Engineer: How does a small protein grip a surface where greasy side chains and prolines lie among charged groups? This site is on a bacterial carboxymuconolactone decarboxylase-like domain-containing protein.

The target sequence is: MARVPYLRREDADESLKPLYDRLETERKVPTANIFLALAGAPAQLDAFLTYANSLRAADLSPKLRELAILTVGHATRSVYEVAHHQSHGLKAGLTEEQLAAVADFESSALFDATEKAVMRLAKESTLQVDVSLETWRAAAEHLTDRQMVELSLSIAWYNSGVRIMGLLDIDLEDNYPHPFPNS

The starting 71-residue minibinder is: GKLYEDMTPEEREAYREGGRAKLEKIVADLERRAAEAEAAGDTERAADLNYAIYMTQLLIVAVMTLDQTKW

Here is the predicted structure of the unmutated complex.
Amino acid sequence: MARVPYLRREDADESLKPLYDRLETERKVPTANIFLALAGAPAQLDAFLTYANSLRAADLSPKLRELAILTVGHATRSVYEVAHHQSHGLKAGLTEEQLAAVADFESSALFDATEKAVMRLAKESTLQVDVSLETWRAAAEHLTDRQMVELSLSIAWYNSGVRIMGLLDIDLEDNYPHPFPNS
Amino acid sequence: GKLYEDMTPEEREAYREGGRAKLEKIVADLERRAAEAEAAGDTERAADLNYAIYMTQLLIVAVMTLDQTKW
């Protein structure tokens, strides 16, 4: 149960019409719960969308980006982030077997060394903040400096995302199976 | 391989059914391993396996709904 209202278009001030138009144009409908909760701070949501869009338009491979995001989701046990990004992973060319293996990627034969290095960077940054030079170098071996900056920004962004969802207690949308009833 | 967005409707249907079938096999294996952990009294491992089952069930939903709303 979200700790702030889901502010829907029909209940919002008329001046916010362009914000809801933007959400519906740039994101899928119906509008995801996180955005409805963030709409209570409309200037920040508008800036949030602009920044988030820039990370998707990056030079970094969408496959590597989604591997990093999913690793953050699994490392933080964010059901919302994993649920929402698995379809992005599929569309980026990850296989079902790879997606099922992300939580235990180090032991899997399904990822190459660069992919594992990206996921390790994401996991270390998530759990320890500081990342060893060895882990950095392994990820950077086949990436440009620009791509490493973009990767770092995405890892940090999705760490902020899981914290937003946790702080606001954002509900997973009804079309997903929900967590265990006795938890 | 070919990106889902570049597939024909027939290719997309085969992709979704193939993915569902693969993931159902993985869920069955995880369920067997979770039952073994429960029988052994290894509650931490059983909890980790039950979490993995749930996450794999979410992935089945992601596969079967690829043509629909996503974020």

Analyst: All structures and outcomes here are computed predictions, not assay results. Residues are the binder's unless marked as the target's. Helix 2 lies along target V79, Q86, L99 and P177, while helix 1 faces target E96 and E97. Each step edits the incumbent, the best design so far, and is compared with it.

Engineer: Suppose a step introduces Y4R+E5D+Q68M. What happens to binding?

Analyst: Predicted binding decreases, so the start stays. Loop positions 4 and 5 lose their faint contact with target K91, and M68 grazes target L90 instead of K28. The binder shifts, gaining salt bridges but losing packing at L58 and L66, perhaps a poor trade.

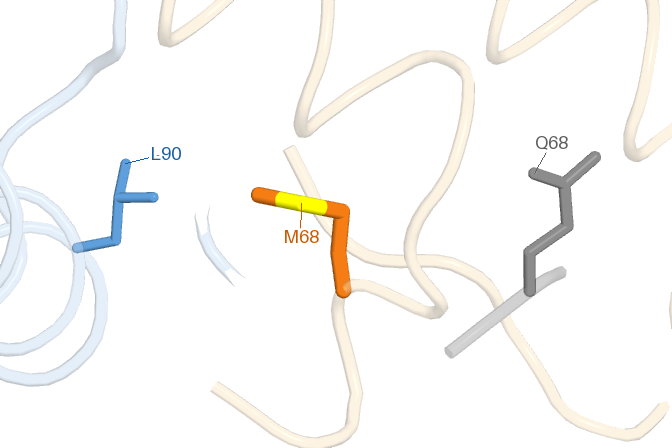
Q68M near target L90, with the old binder overlaid on the new pose, the old side chain gray, the new orange and the target blue. These views use one predicted model apiece and draw its polar contacts as dashes; the description keeps to bonds found in a majority of the models.

Engineer: Does E13K+D48E+K70A weaken the interaction?

Analyst: No, the modelled interaction tightens, making this the incumbent. Position 13 is off the interface, and E48 drops the salt bridge to target R77. In the tail, A70 removes a positive charge near target K91. That relief may help, though no edit is isolated.

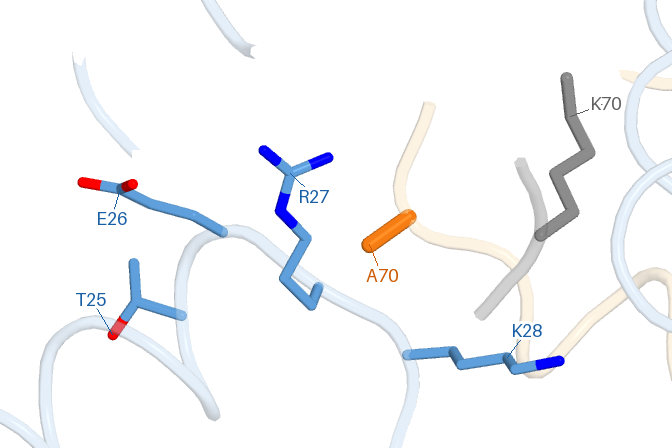
K70A near target R27 and K28, with the old binder overlaid on the new pose.

Engineer: Up, down, or flat: binding after L3T+V63W?

Analyst: Down, by prediction. Position 3 stops brushing the target. On helix 2, W63 adds contact with target L90 and a hydrogen bond to target E96, but the binder moves and K22 loses its bridge to target E97. The indole may be too bulky.

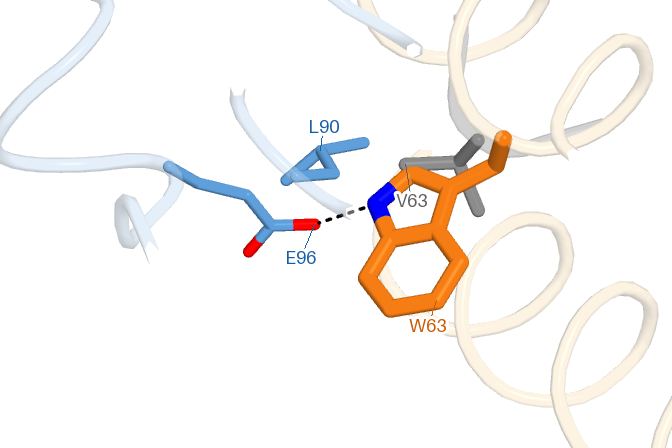
V63W with target L90 and E96.

Engineer: Describe the change in predicted affinity from E31L+A62E+A70T.

Analyst: It falls. Positions 31 and 70 make little or no contact. A62 sits against target Q86 and S87; glutamate hydrogen-bonds to the former, but the pose shifts and Y54 leaves target P177. This spot may suit a small residue.

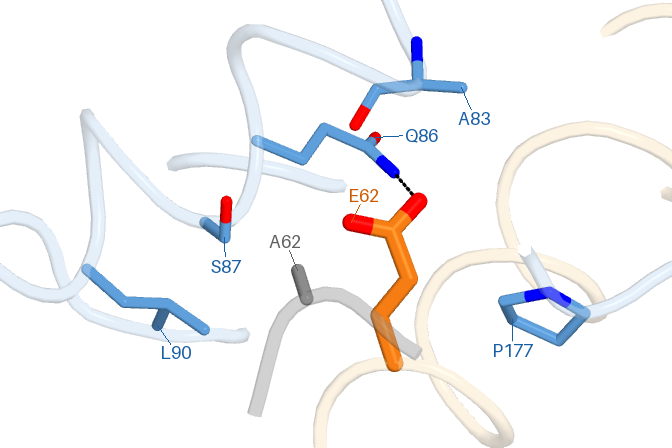
A62E with target Q86, S87 and P177.

Engineer: Is K22E+Q57I+L59I expected to enhance or reduce affinity?

Analyst: It is expected to do neither, so the incumbent stays. E22 trades salt bridges to target E96 and E97 for repulsion. I57 still meets target P177, and I59 adds target E96 and A100 to leucine's contacts. Extra packing may offset the charge penalty.

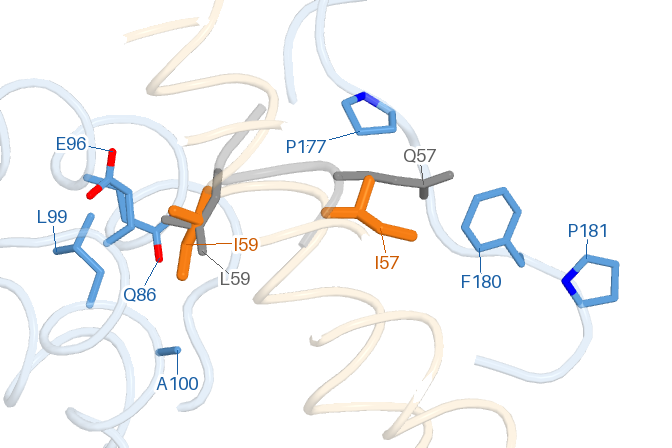
L59I and Q57I with target Q86, L99, A100 and P177.

Engineer: What happens to binding with E17Q+L23V?

Analyst: Predicted binding increases, and both edits carry forward. Position 17 makes no lasting contact, and V23 still touches target E96. K22 now packs there too, and I26 reaches target E97 and A100. The smaller valine may let helix 1 settle closer.

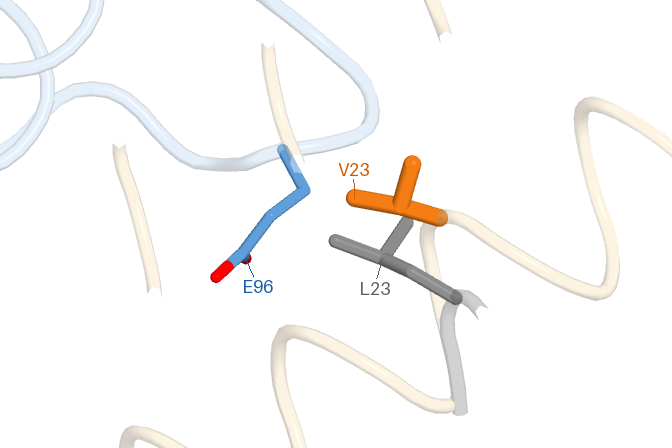
L23V with target E96.

Engineer: Does V23M+Y54W weaken the interaction?

Analyst: Yes, greatly, in the prediction. M23 still meets target E96, and W54 keeps the hydrogen bond to target P177's backbone while losing target H178. Helix 1's new packing disappears, and either larger side chain could be responsible.

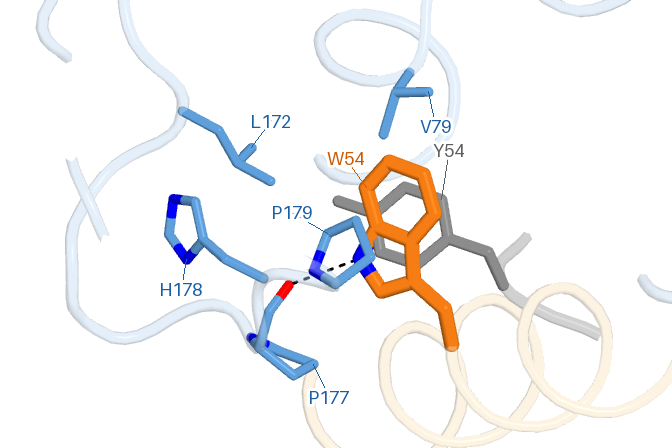
Y54W with target V79, P177, H178 and P179.

Engineer: Up, down, or flat after V61F+Q68W+T69N?

Analyst: Predicted binding is far down. F61 spreads from target Y176 to both its neighbours, W68 only grazes the surface, and N69 exchanges target K28 for hydrogen bonds to target S87 and K91. K22 and L58 lose some packing, but the contacts hardly explain so large a drop.

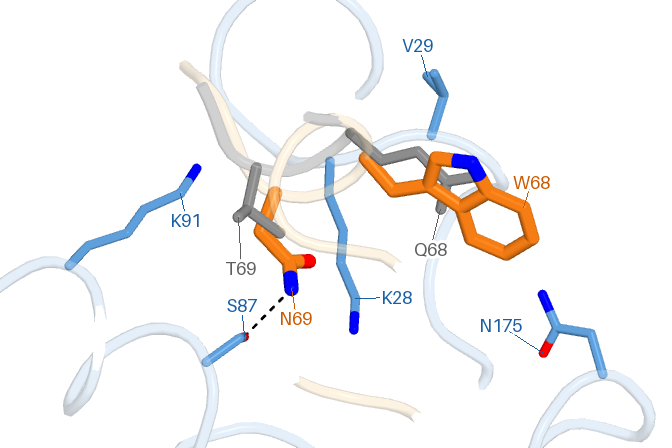
T69N and Q68W with target K28, S87, K91 and N175.

Engineer: How does predicted affinity change with I26K+L58V?

Analyst: It falls. Lysine gives up I26's contacts with target E97 and A100, despite the nearby acid. V58 keeps leucine's partners, target A83, Y176 and P177. Lost helix 1 packing is a plausible cause, though the shorter valine may contribute.

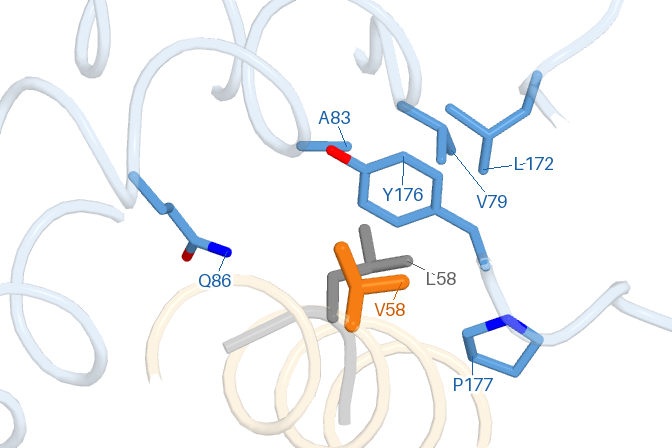
L58V with target A83, Y176 and P177.

Engineer: Is L59R+T69P expected to enhance or reduce affinity?

Analyst: It is expected to reduce it sharply. R59 loses target Q86 and puts a charge against nonpolar target L99 and A100, which is probably costly. P69 moves from target K28 to R27, and helix 1 sheds contacts.

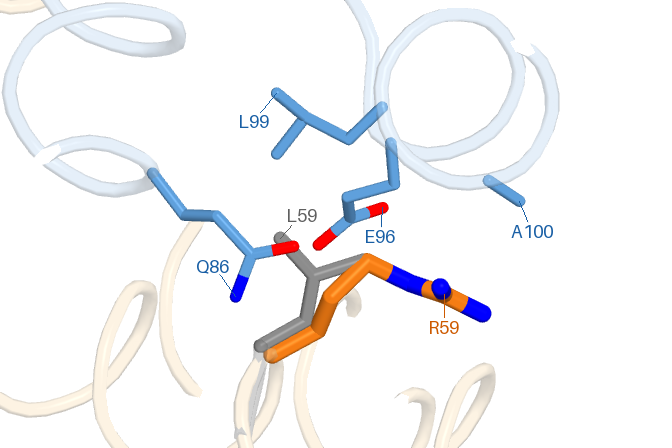
L59R with target Q86, L99 and A100.

Engineer: Suppose the step is L58E+L59G+A62T. What happens?

Analyst: Predicted binding decreases steeply, with no reliable placement of the binder. The old side chains cover target A83, Q86 and L99, among others. Adding charge, removing a side chain and branching another could disrupt that face, and glycine also destabilizes helices.

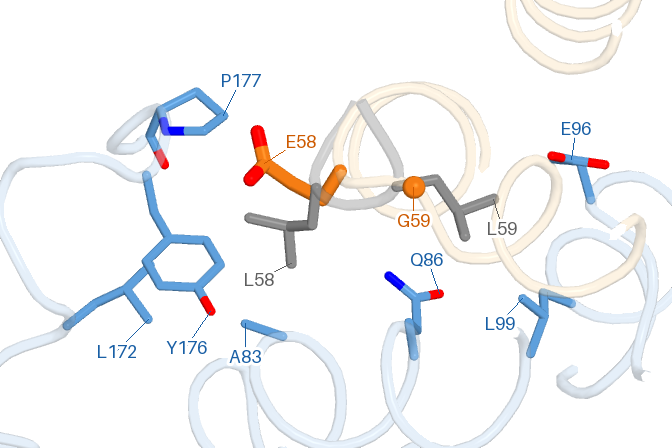
L58E and L59G overlaid on the earlier pose, near target A83, Q86, L99 and Y176.

Engineer: Does K22H+V61M weaken the interaction?

Analyst: Yes, the computed interaction is much weaker. H22 replaces a salt bridge to target E96 with a hydrogen bond to target E97. M61 moves from target Y176 to P177, where Y54 loses its packing and hydrogen bond. Methionine may be crowding the tyrosine out.

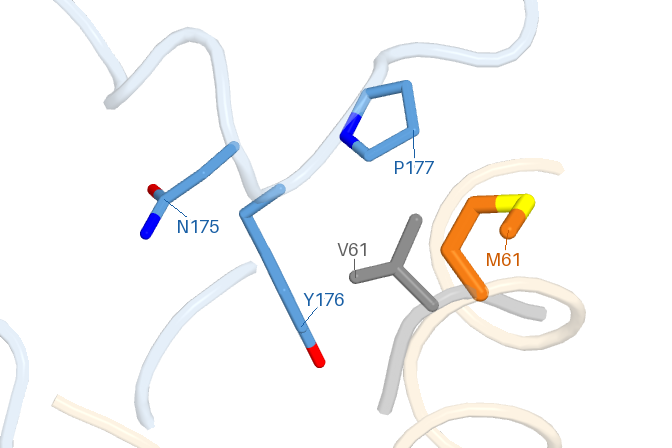
V61M with target N175, Y176 and P177.

Engineer: Up, down, or flat after M55V+L59P+T69I?

Analyst: Far down in the prediction, with no trustworthy pose. The old residues touch target V82, L99 and K28, respectively. Proline within helix 2 is a natural suspect, since it cannot donate a backbone hydrogen bond.

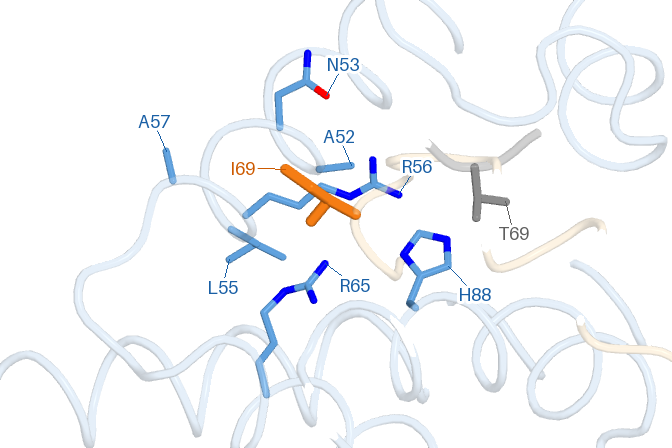
T69I overlaid on the earlier pose, near target R56 and H88.

Engineer: Describe the change in predicted affinity from Y51H+L59R.

Analyst: It falls heavily, and the new contacts are uncertain. Y51 hydrogen-bonds to target H74 and leans on target R77, which histidine may not reach. Arginine again replaces the leucine facing target L99.

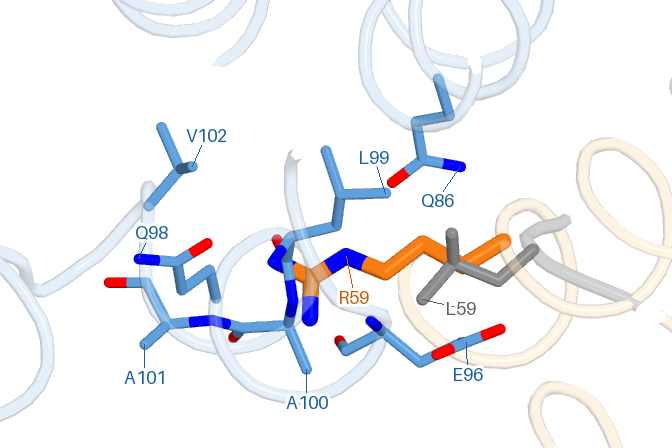
L59R overlaid on the earlier pose, near target Q86, L99 and A100.

Engineer: Is R20K+M55L expected to enhance or reduce affinity?

Analyst: It is expected to enhance it, and this becomes the incumbent. Position 20 stays off the interface. L55 touches target H74, V79 and V82 more lightly than methionine, while E48 gains a salt bridge to target R77 and Y51 reaches target V79. Leucine may let its neighbours seat better.

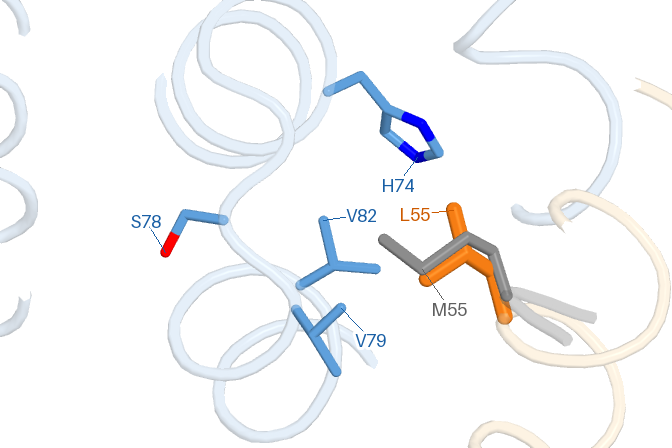
M55L with target H74, V79 and V82.

Engineer: What happens to binding with E48W+L59S+V61N?

Analyst: Predicted binding decreases greatly, leaving no dependable pose. Tryptophan cannot form the salt bridge to target R77, and polar groups replace the nonpolar ones facing target L99 and Y176. Any of these could hurt.

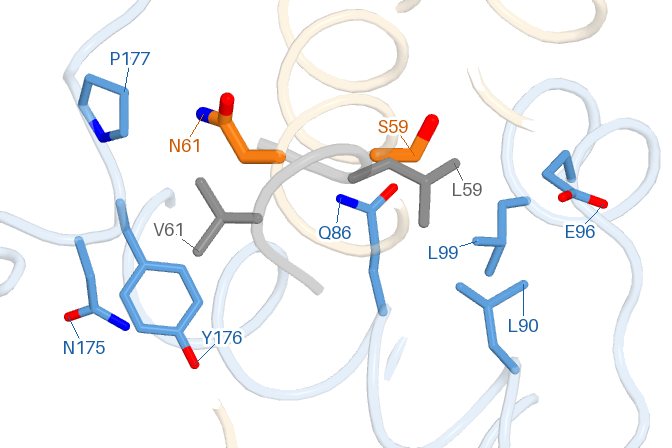
L59S and V61N with target Q86, L99 and Y176.

Engineer: Does Y51W+L59Y weaken the interaction?

Analyst: Yes, severely by prediction, and the binder's placement is unresolved. Y51 fits against target R77 and V79, and L59 against target Q86, E96 and L99. Larger aromatic residues may overfill these spaces.

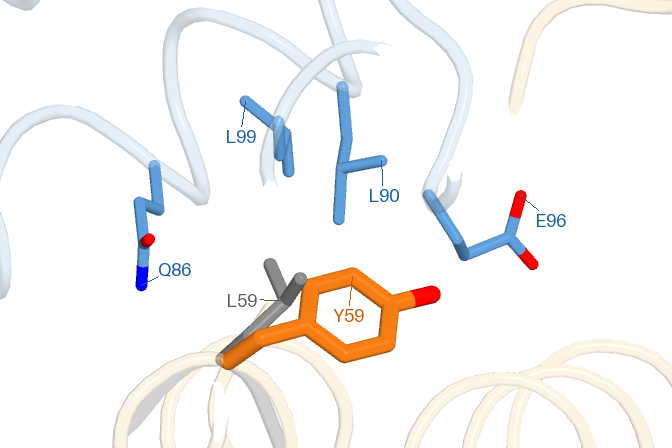
L59Y with target Q86, E96 and L99.

Engineer: Up, down, or flat after Y54K+T69L?

Analyst: Modelled binding is far down. K54 loses all of tyrosine's contacts with target V79, P177 and P179, while L69 keeps a backbone hydrogen bond to target K91. The missing ring is the likelier cause, although contacts also vanish at E48, V63 and L66.

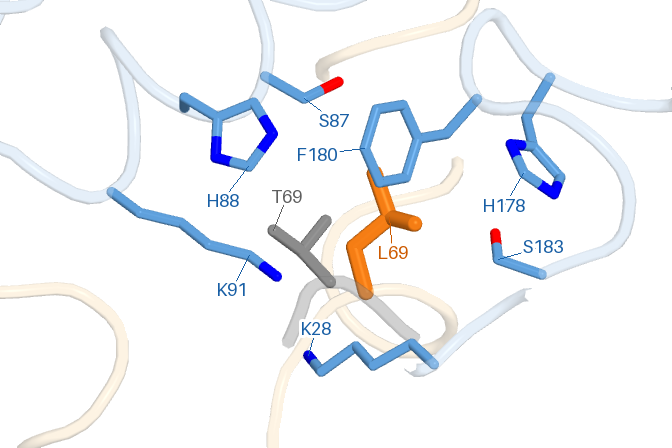
T69L with target K28, S87 and K91.

Engineer: Which design is best overall?

Analyst: The one carrying E13K+E17Q+R20K+L23V+D48E+M55L+K70A. It is predicted to bind far better than the start, with a confidently modelled interface.

Its sequence is: GKLYEDMTPEERKAYRQGGKAKVEKIVADLERRAAEAEAAGDTERAAELNYAIYLTQLLIVAVMTLDQTAW

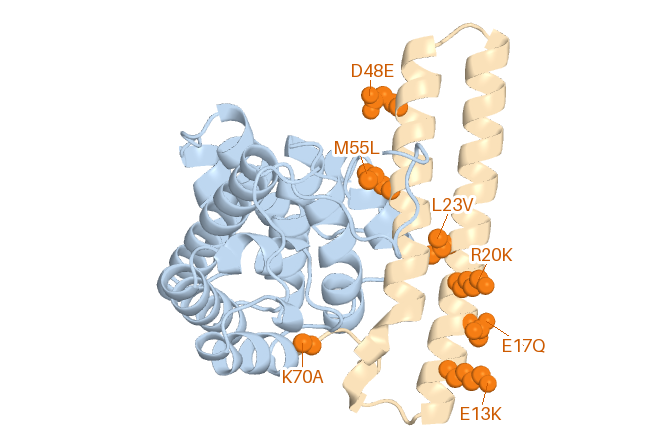
The final complex, with the target pale blue, the binder pale orange and side chains that differ from the start as orange spheres.

Engineer: What does this target want from a binder?

Analyst: The predictions favor a largely nonpolar helix 2 face of moderate bulk. Y54 lays its ring against target V79, P177 and P179 and hydrogen-bonds to the backbone there. L58 and V61 cover target Y176, leucine or perhaps isoleucine at 59 meets target Q86 and L99, and compact A62, V63 and the longer L66 continue the strip. E48 and Y51, beside L55, engage target R77. On helix 1, K22 offers a positive charge to target E96, with V23 and I26 packing nearby.

Because the edits come in groups, individual preferences are inferences. Still, the predictions disfavor designs that replace Y54, enlarge positions 61 to 63, or put a charged, polar, aromatic or helix-breaking residue at 59.